# Nanobody designs against a Microbulbifer ABM domain-containing protein

The site on this ABM domain-containing protein from Microbulbifer posed a problem of mixed chemistry. Its largely helical surface set nonpolar alanine, leucine, proline and methionine among charged and amide side chains, so a binder had to cover greasy ground without burying polar groups unpaired. All structures and binding outcomes here were computed, and none was measured.

Target sequence, possibly a single domain of the protein: MIYVLIEREIAPDMQSNYEQAARKLLNHAYRTVGFIEGQTYTAKENPLRRFTLSKWQSDLHWEHWYTSEERRGQMALLKPMLKEDERITILEAASE

Starting nanobody: EVQLVESGGGLVQAGGSLRLSCVASGITEPLKVVAWYRQPPGNERDWVATIGEDITLYADSVKGRFTVSRDNAKNTLYLQMNSLEPEDTATYYCWDSYNDIWGQGTLVTVSS

Predicted complex (target, then binder):
């Protein structure tokens, strides 16, 4: 099992457009084989900073989704709404 | 190979209307996500609008004045521009966001 942290910053004046596009992206992810659960967050001091933490069965399931035509299409809708490219961190449980 | 060609640009007076076309060739299926961008003289490209399969999004600066549509039988995307203002002066590009392919652009000049 792995966790994927995705960080995004919304470009100025794009919040409504971002939320519409991001909602569609999440709906596709929820139906993907290997998706377990996810939660989206905002930074309290900057509502334009968005975080998604998702849990996946394996690296292979995440990579299949990440490189899929479905995700590519949804990211094409989202790209104009972003100040910069998203930042993705793959995580696993720590032994502490 | 996939190619995009914009047309319909020209000189128009403020308050006028213009319809741009973006014709796709070399495709085997309709384009999935296409955006319109514009580049004002001496400035960077700005996003204008995007049309996907079941959603259309507009920059705040053009909402209510511009409409994107498509005719998949003709592999053509349209940008209907109404109530044009001098600040709408730019070269307009269509962009196949899914395949990362740009057209050559078509110039729109809005005079006061």
């Amino acid at each position: 099992m792995i966790y994927v942290l995705i960080e995004r910053e919304i470009a100025p004046d794009m919040q409504s457009n971002y939320e519409q596009a991001a909602r569609k992206l999440l709906n596709h992810a929820y139906r993907t084989v290997g998706f377990i659960e996810g939660q989206t967050y905002t930074a309290k001091e900057n509502p334009l900073r968005r975080f998604t933490l998702s849990k996946w069965q394996s690296d292979l399931h995440w990579e299949h989704w990440y490189t899929s035509e479905e995700r590519r299409g949804q990211m094409a809708l989202l790209k104009p709404m972003l100040k910069e490219d998203e930042r993705i961190t793959i995580l696993e449980a720590a032994s502490e | 190979e996939v190619q995009l060609v914009e047309s319909g640009g020209g000189l128009v007076q403020a308050g006028g209307s213009l319809r741009l076309s973006c014709v796709a060739s070399g495709i085997t299926e309709p384009l999935k996500v296409v955006a319109w961008y514009r580049q004002p003289p001496g400035n960077e490209r700005d996003w204008v609008a995007t049309i996907g399969e079941d959603i259309t999004l507009y920059a705040d600066s053009v909402k209510g004045r511009f409409t994107v549509s498509r005719d998949n039988a003709k592999n053509t995307l349209y940008l209907q521009m109404n109530s044009l203002e001098p600040e709408d002066t730019a070269t307009y590009y269509c962009w196949d966001s899914y395949n990362d392919i740009w057209g050559q652009g078509t110039l729109v000049t809005v005079s006061s």

Numbering runs sequentially along each chain, without an antibody scheme. Initially, the nanobody's Val33 (CDR1) lay against target Ala76 and Leu77, and its framework Trp47 covered target Met14, Asn17, Pro80 and Met81. CDR2 faced the helix bearing target Gln20 and Lys24, while CDR3 reached target Arg72. Every replacement was in the nanobody, and each design was compared with the parent, the best design up to that point.

1. Asp54 to Glu and Leu57 to Ser, both in CDR2, gave a large predicted loss. In the parent, Asp54 formed a salt bridge with target Lys24 and Leu57 rested on target Gln20. The variant could not be placed reliably, so its contacts were unknown. Lengthening the acid or removing the leucine's nonpolar surface could have been responsible.

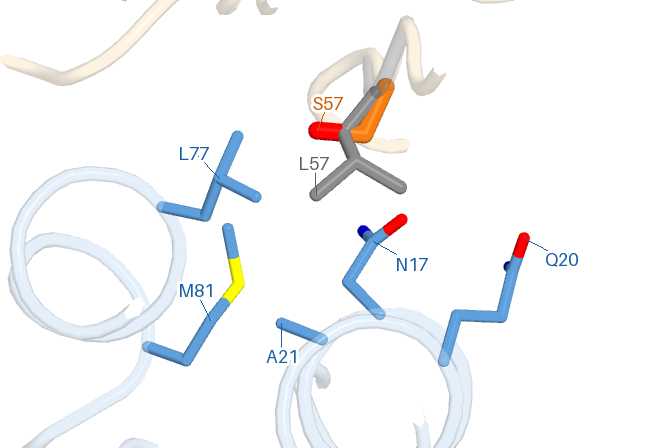
Leu57 to Ser, laid onto the parent's pose near target Gln20, Leu77 and Met81, with the old side chain gray, the new one orange and target residues blue. The close-ups each come from a single predicted structure, whose polar contacts are dashed; the text goes by what most predictions agree on, which may be fewer bonds.

2. Thr50 to Met and Tyr58 to His, in CDR2, left the prediction essentially unchanged. Methionine settled against target Leu77 and Pro80, which threonine had only grazed. Histidine kept the hydrogen bond to target Asn17, a backbone interaction needing no particular side chain. Nanobody Ser97 lost its hold on target Ala76, perhaps offsetting the added packing. The parent stayed.

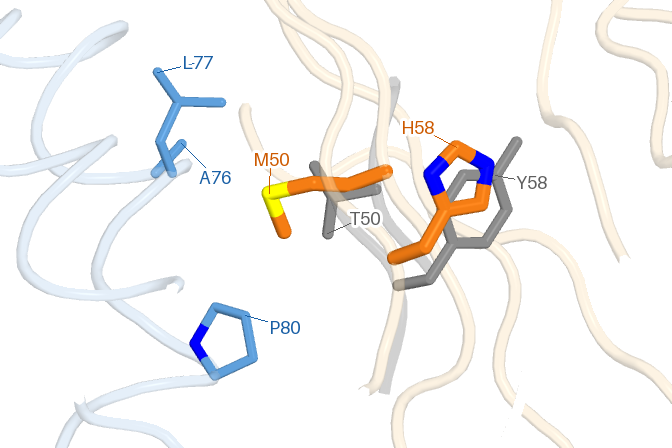
Thr50 to Met and Tyr58 to His, with target Ala76, Leu77 and Pro80.

3. A predicted loss followed Ile55 to Thr, Leu57 to Tyr and Tyr58 to Glu, all in CDR2. Threonine kept isoleucine's contact with target Lys24 but missed Leu77. Tyr57 traded target Gln20 for Asn17, Ala21 and Met81, while nanobody Trp47 left Met81. Glu58 no longer made the backbone bond to target Asn17. The ring's wider reach apparently did not repay these costs.

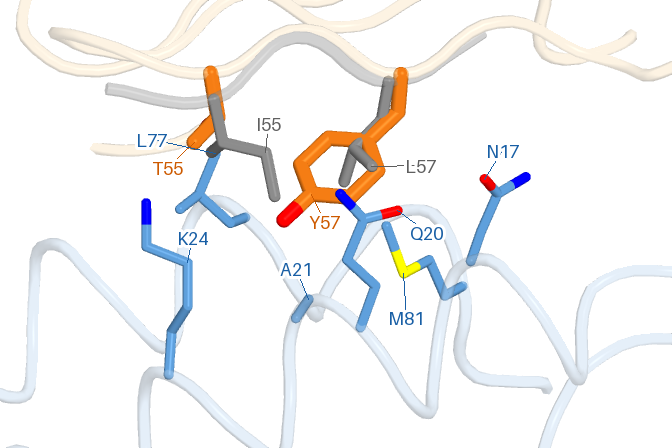
Leu57 to Tyr and Ile55 to Thr, with target Asn17, Ala21, Lys24, Leu77 and Met81.

4. Ile55 to Met, Leu57 to Phe and CDR3's Tyr98 to Arg produced a predicted loss. Met55 exchanged target Leu77 for Gln20, and Phe57 spread over target Asn17, Gln20, Ala21, Leu77 and Met81. Tyr98 had lain against target Arg72 and Gly73, with a backbone bond to Arg72, whereas arginine merely brushed target Glu69. That lost anchor was a plausible cause, as was the approach of nanobody Asp60 to the like-charged target Asp13.

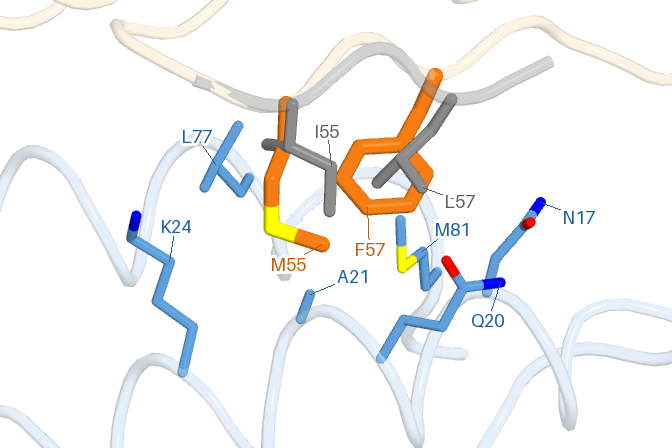
Leu57 to Phe and Ile55 to Met, with target Gln20, Ala21, Lys24, Leu77 and Met81.

5. The design with Val33 to Met, Ile55 to Tyr and CDR3's Trp95 to Arg registered a predicted loss. Met33 and Tyr55 added bulk but reached only their predecessors' partners. Trp95 had leaned on target Lys79, while arginine, which shares lysine's charge, found no lasting contact. Nanobody Ser97 also left target Ala76, and Tyr98 stopped packing against target Arg72, suggesting that CDR3 had loosened.

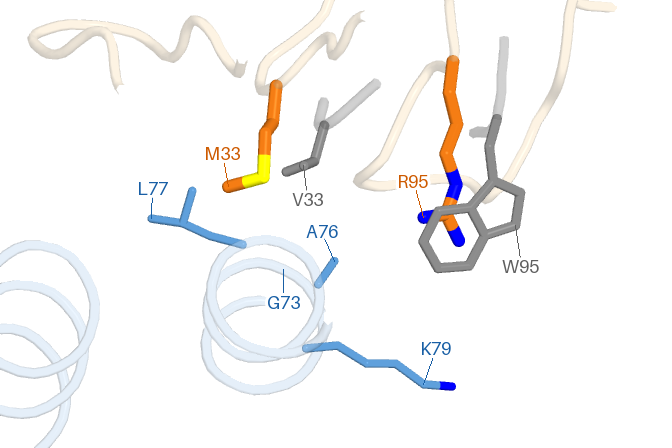
Val33 to Met and Trp95 to Arg, with target Ala76, Leu77 and Lys79.

6. Thr50 to Gly and CDR3's Ser97 to Ala brought a predicted gain, and this design became the parent. Gly50 remained marginal, near target Leu77. Alanine gave up serine's hydrogen bond to the backbone of target Ala76 but still touched that residue, methyl against methyl. Nanobody Leu57 now reached target Met81, although the Asp54 salt bridge and the Trp95 contact lapsed. The smaller residues may have let the surfaces settle differently, but neither was tested alone.

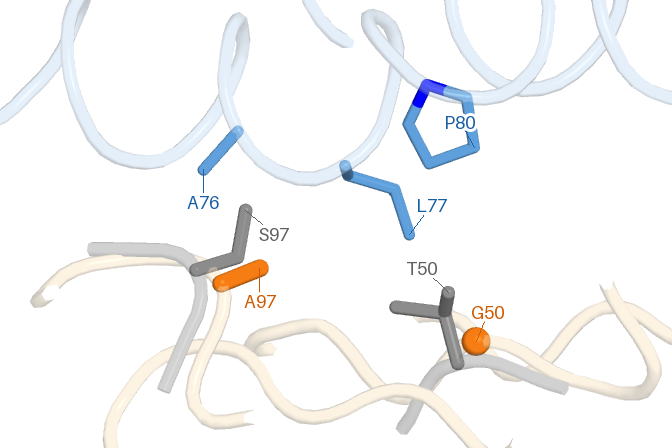
Ser97 to Ala and Thr50 to Gly, with target Ala76, Leu77 and Pro80.

7. Asp54 to Glu, Leu57 to Met and Tyr58 to Gln resulted in a predicted loss. Glu54 hydrogen-bonded to target His28, where aspartate had only skirted Lys24. Met57 added target Asn17 and Leu77 to leucine's contacts, and Gln58 kept the backbone bond. These local changes did not explain the result, though the disappearance of a salt bridge between nanobody Lys32 and target Glu69 might have contributed.

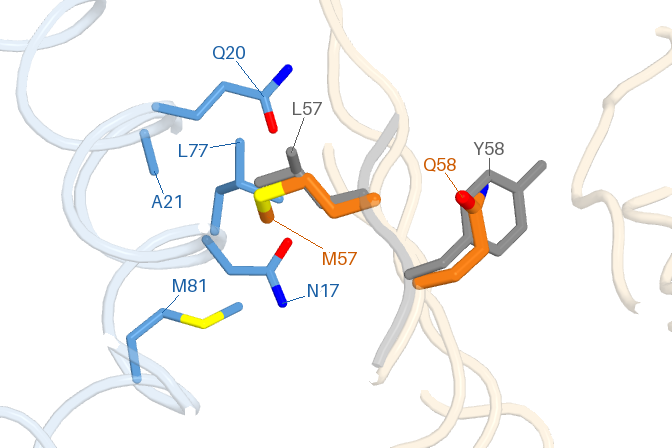
Leu57 to Met and Tyr58 to Gln, with target Asn17, Gln20, Ala21, Leu77 and Met81.

8. With Val33 to Gly, Tyr58 to Thr and Tyr98 to His, the predicted loss was large. Valine had covered target Gly73, Ala76 and Leu77, but glycine hardly reached Ala76. His98 held target Arg72 while losing Gly73, and Thr58 kept its backbone bond. The nanobody's Lys32 salt bridge broke again. Uncovering the nonpolar face of this helix was probably costly.

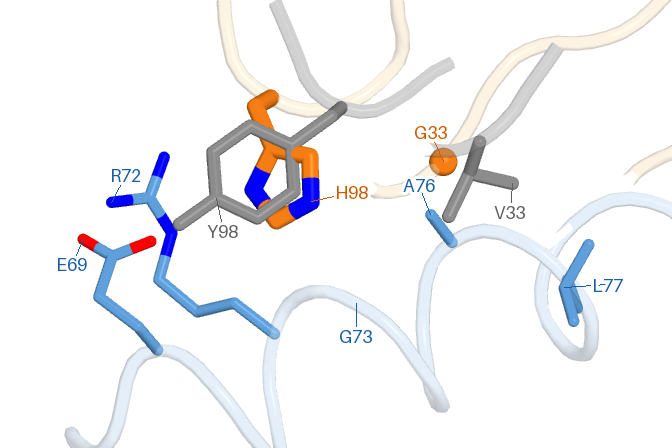
Tyr98 to His and Val33 to Gly, with target Arg72, Gly73, Ala76 and Leu77.

9. Ile51 to Ser and Ile55 to Gln, both in CDR2, yielded a predicted gain and were carried forward. Position 51 scarcely met target Leu77 before or after. Gln55 lay against target Lys24 and Leu77, where isoleucine had met Gln20 and Lys24. Glutamine may have suited this border by offering methylenes for packing and an amide for polar surroundings, although its share of the gain was not isolated.

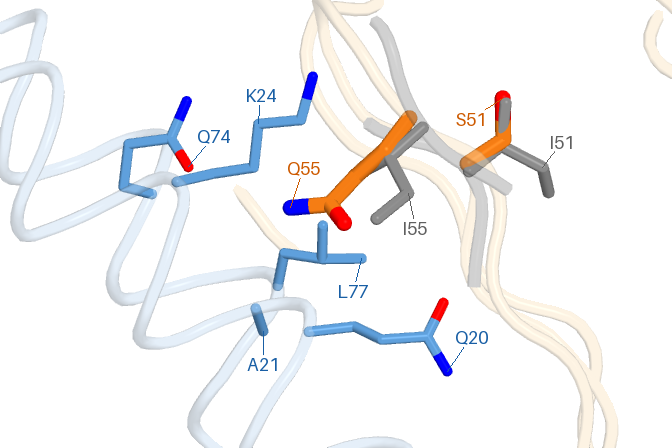
Ile55 to Gln and Ile51 to Ser, with target Gln20, Lys24, Gln74 and Leu77.

10. Gly50 to Thr and Leu57 to Phe caused a large predicted loss. Threonine only skimmed target Leu77 and Pro80. Phenylalanine gained target Asn17 but lost Leu77, and nanobody Trp47 withdrew from Asn17 and Met81. Nanobody Asp54 swapped a hydrogen bond to target His28 for the Lys24 salt bridge. A branched residue at 50 may have kept the ring from seating fully.

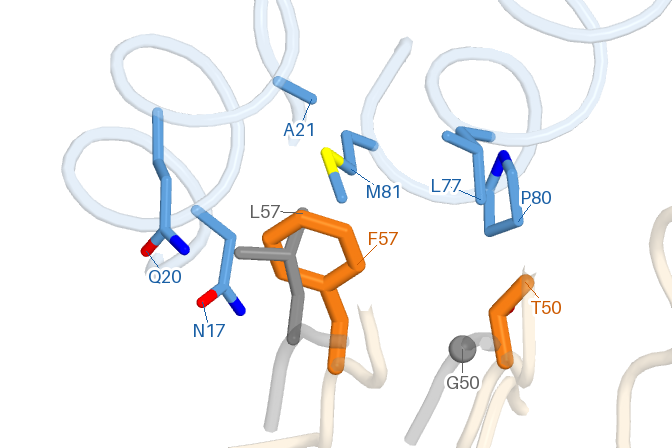
Leu57 to Phe and Gly50 to Thr, with target Asn17, Leu77, Pro80 and Met81.

11. A large predicted loss came with Val33 to Gln and Asp54 to Gln. The parent's valine had sat on target Gly73, Ala76 and Leu77, and its aspartate had hydrogen-bonded to target His28 and Gln74. No trustworthy binding mode emerged for the variant. A long polar side chain at 33 seemed ill suited to that nonpolar patch, but removing the charge at 54 could also have mattered.

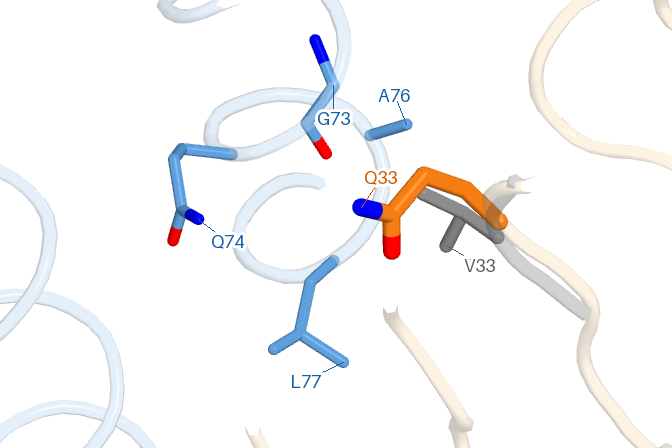
Val33 to Gln, with target Gly73, Gln74, Ala76 and Leu77.

12. Leu57 to Phe with Ala97 to Thr showed a predicted loss. The ring kept all of leucine's partners and added target Asn17, while nanobody Trp47 and Asp54 rearranged as in design 10. Nanobody Gln55 gained a hydrogen bond to target Gln74. Thr97, however, largely lost alanine's contact with target Ala76, hinting that a branched side chain fitted poorly there.

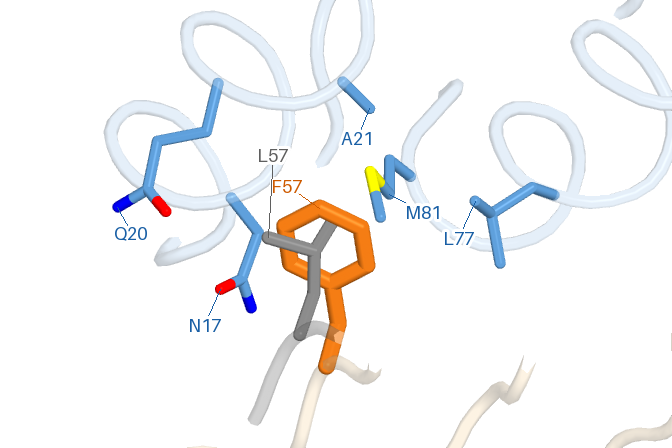
Leu57 to Phe, with target Asn17, Gln20, Ala21, Leu77 and Met81.

13. Ser51 to Asn and Ala97 to Gly made no appreciable predicted difference, so the parent was kept. Position 51 remained at the fringe of target Leu77. Glycine gave up most of the contact with target Ala76, while the nanobody's framework Tyr37 met target Pro80. Either these changes balanced, or the alanine's methyl contributed little.

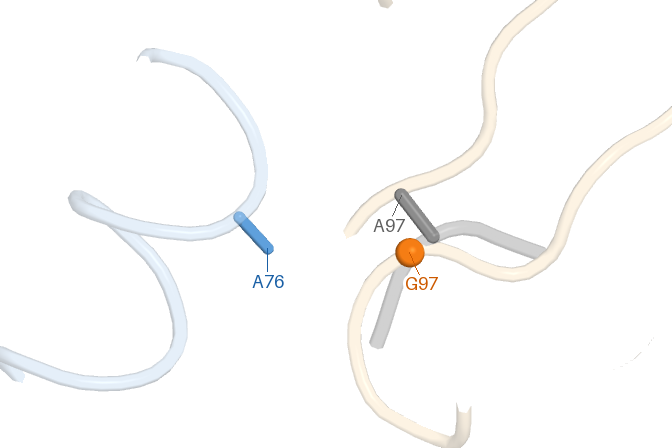
Ala97 to Gly, with target Ala76.

14. Asp54 to Thr, Leu57 to Tyr and Tyr98 to Asn led to a large predicted loss. Thr54 lost the hydrogen bonds to target His28 and Gln74, and Tyr57 missed target Gln20. Asn98 surrendered tyrosine's hydrogen bond to target Glu69 and its hold on Arg72 and Gly73. The nanobody shifted and Val33 left target Ala76, probably because CDR2 and CDR3 were weakened together.

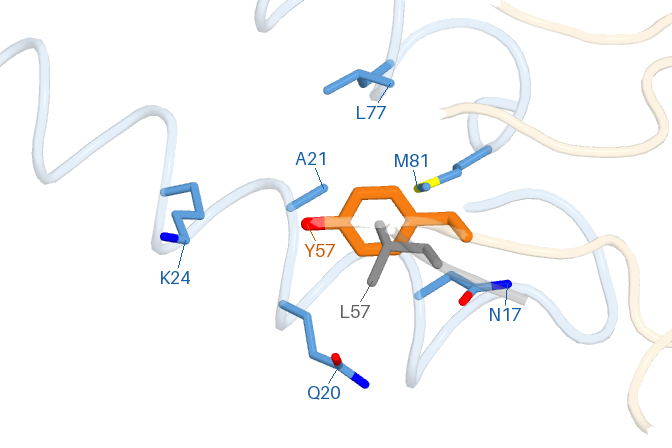
Leu57 to Tyr, with target Gln20, Ala21, Leu77 and Met81.

15. For Leu57 to Trp and Ala97 to Val, the outcome was a large predicted loss. Leucine had fitted among target Gln20, Ala21, Leu77 and Met81, and alanine against target Ala76. The variant's placement was too uncertain to assign contacts. Both replacements added bulk, so crowding at either position was a reasonable inference.

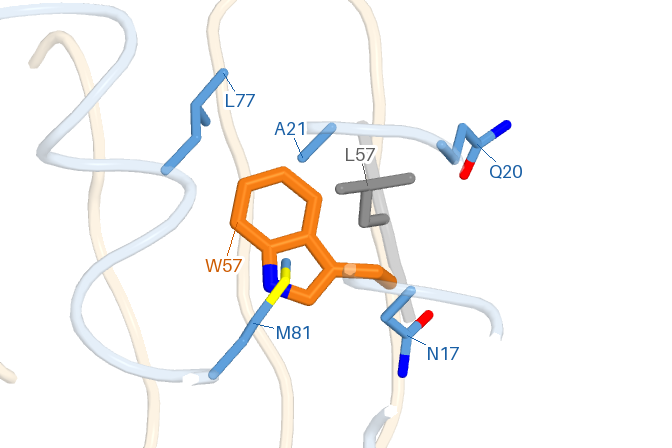
Leu57 to Trp, with target Gln20, Ala21, Leu77 and Met81.

16. Gly50 to Ser, Leu57 to Phe and Trp95 to Asp gave a predicted gain, making a new parent. Ser50 lightly touched target Leu77 and Pro80, while Phe57 added target Asn17 to leucine's partners. Trp95 had only grazed target Pro80, and aspartate made no persistent contact. Nanobody Trp47 and Asp54 rearranged as in designs 10 and 12, so those shifts could not explain the opposite outcome. The ring may have benefited from small residues at 50 and 97, or the replacement at 95 may have helped indirectly.

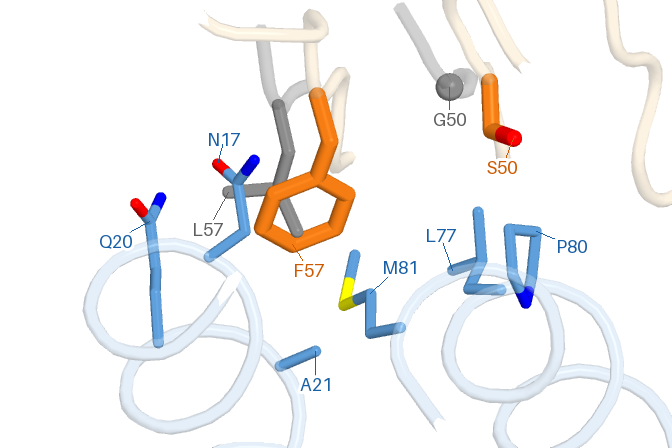
Leu57 to Phe and Gly50 to Ser, with target Asn17, Ala21, Leu77, Pro80 and Met81.

Design 16 was the best overall, with a confidently modelled interface and a large predicted gain over the start. It carried Thr50 to Ser, Ile51 to Ser, Ile55 to Gln, Leu57 to Phe, Trp95 to Asp and Ser97 to Ala.

Final nanobody: EVQLVESGGGLVQAGGSLRLSCVASGITEPLKVVAWYRQPPGNERDWVASSGEDQTFYADSVKGRFTVSRDNAKNTLYLQMNSLEPEDTATYYCDDAYNDIWGQGTLVTVSS

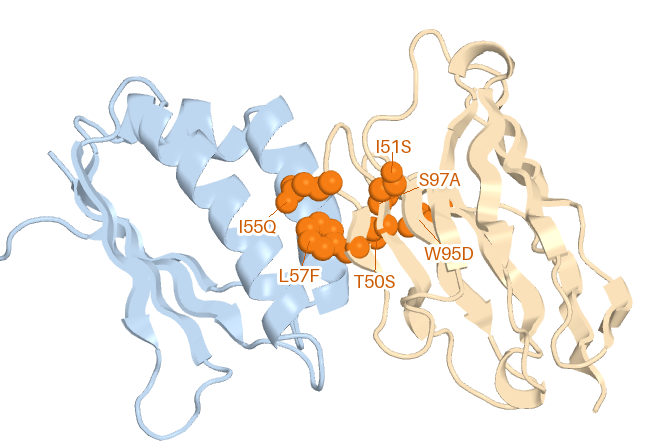
The final complex, with the target pale blue, the nanobody pale orange and side chains that differ from the start as orange spheres.

The predictions favored a nonpolar centre on the nanobody: compact Val33 over target Gly73, Ala76 and Leu77, Trp47 against target Met14 and Pro80, and leucine or phenylalanine at 57 spanning target Gln20, Ala21, Leu77 and Met81. Phenylalanine depended on context, accompanying a gain only alongside Ser50 and Asp95.

Around that centre, they favored the nanobody's Tyr98 ring against target Arg72 and Gly73, its Lys32 paired with target Glu69, its acidic Asp54 near target Lys24, and its Gln55 amide beside target Gln74. Nanobody position 58 bonded to target Asn17 through the backbone, which several side chains preserved. Small, unbranched residues were favored at nanobody positions 50 and 97, although methionine at 50 was tolerated in the starting background.

The predictions argued against replacing Val33, Asp54 or Tyr98, against serine, tyrosine or tryptophan at 57, and against branching at 97. Because every design combined replacements, these preferences remained inferences about individual positions.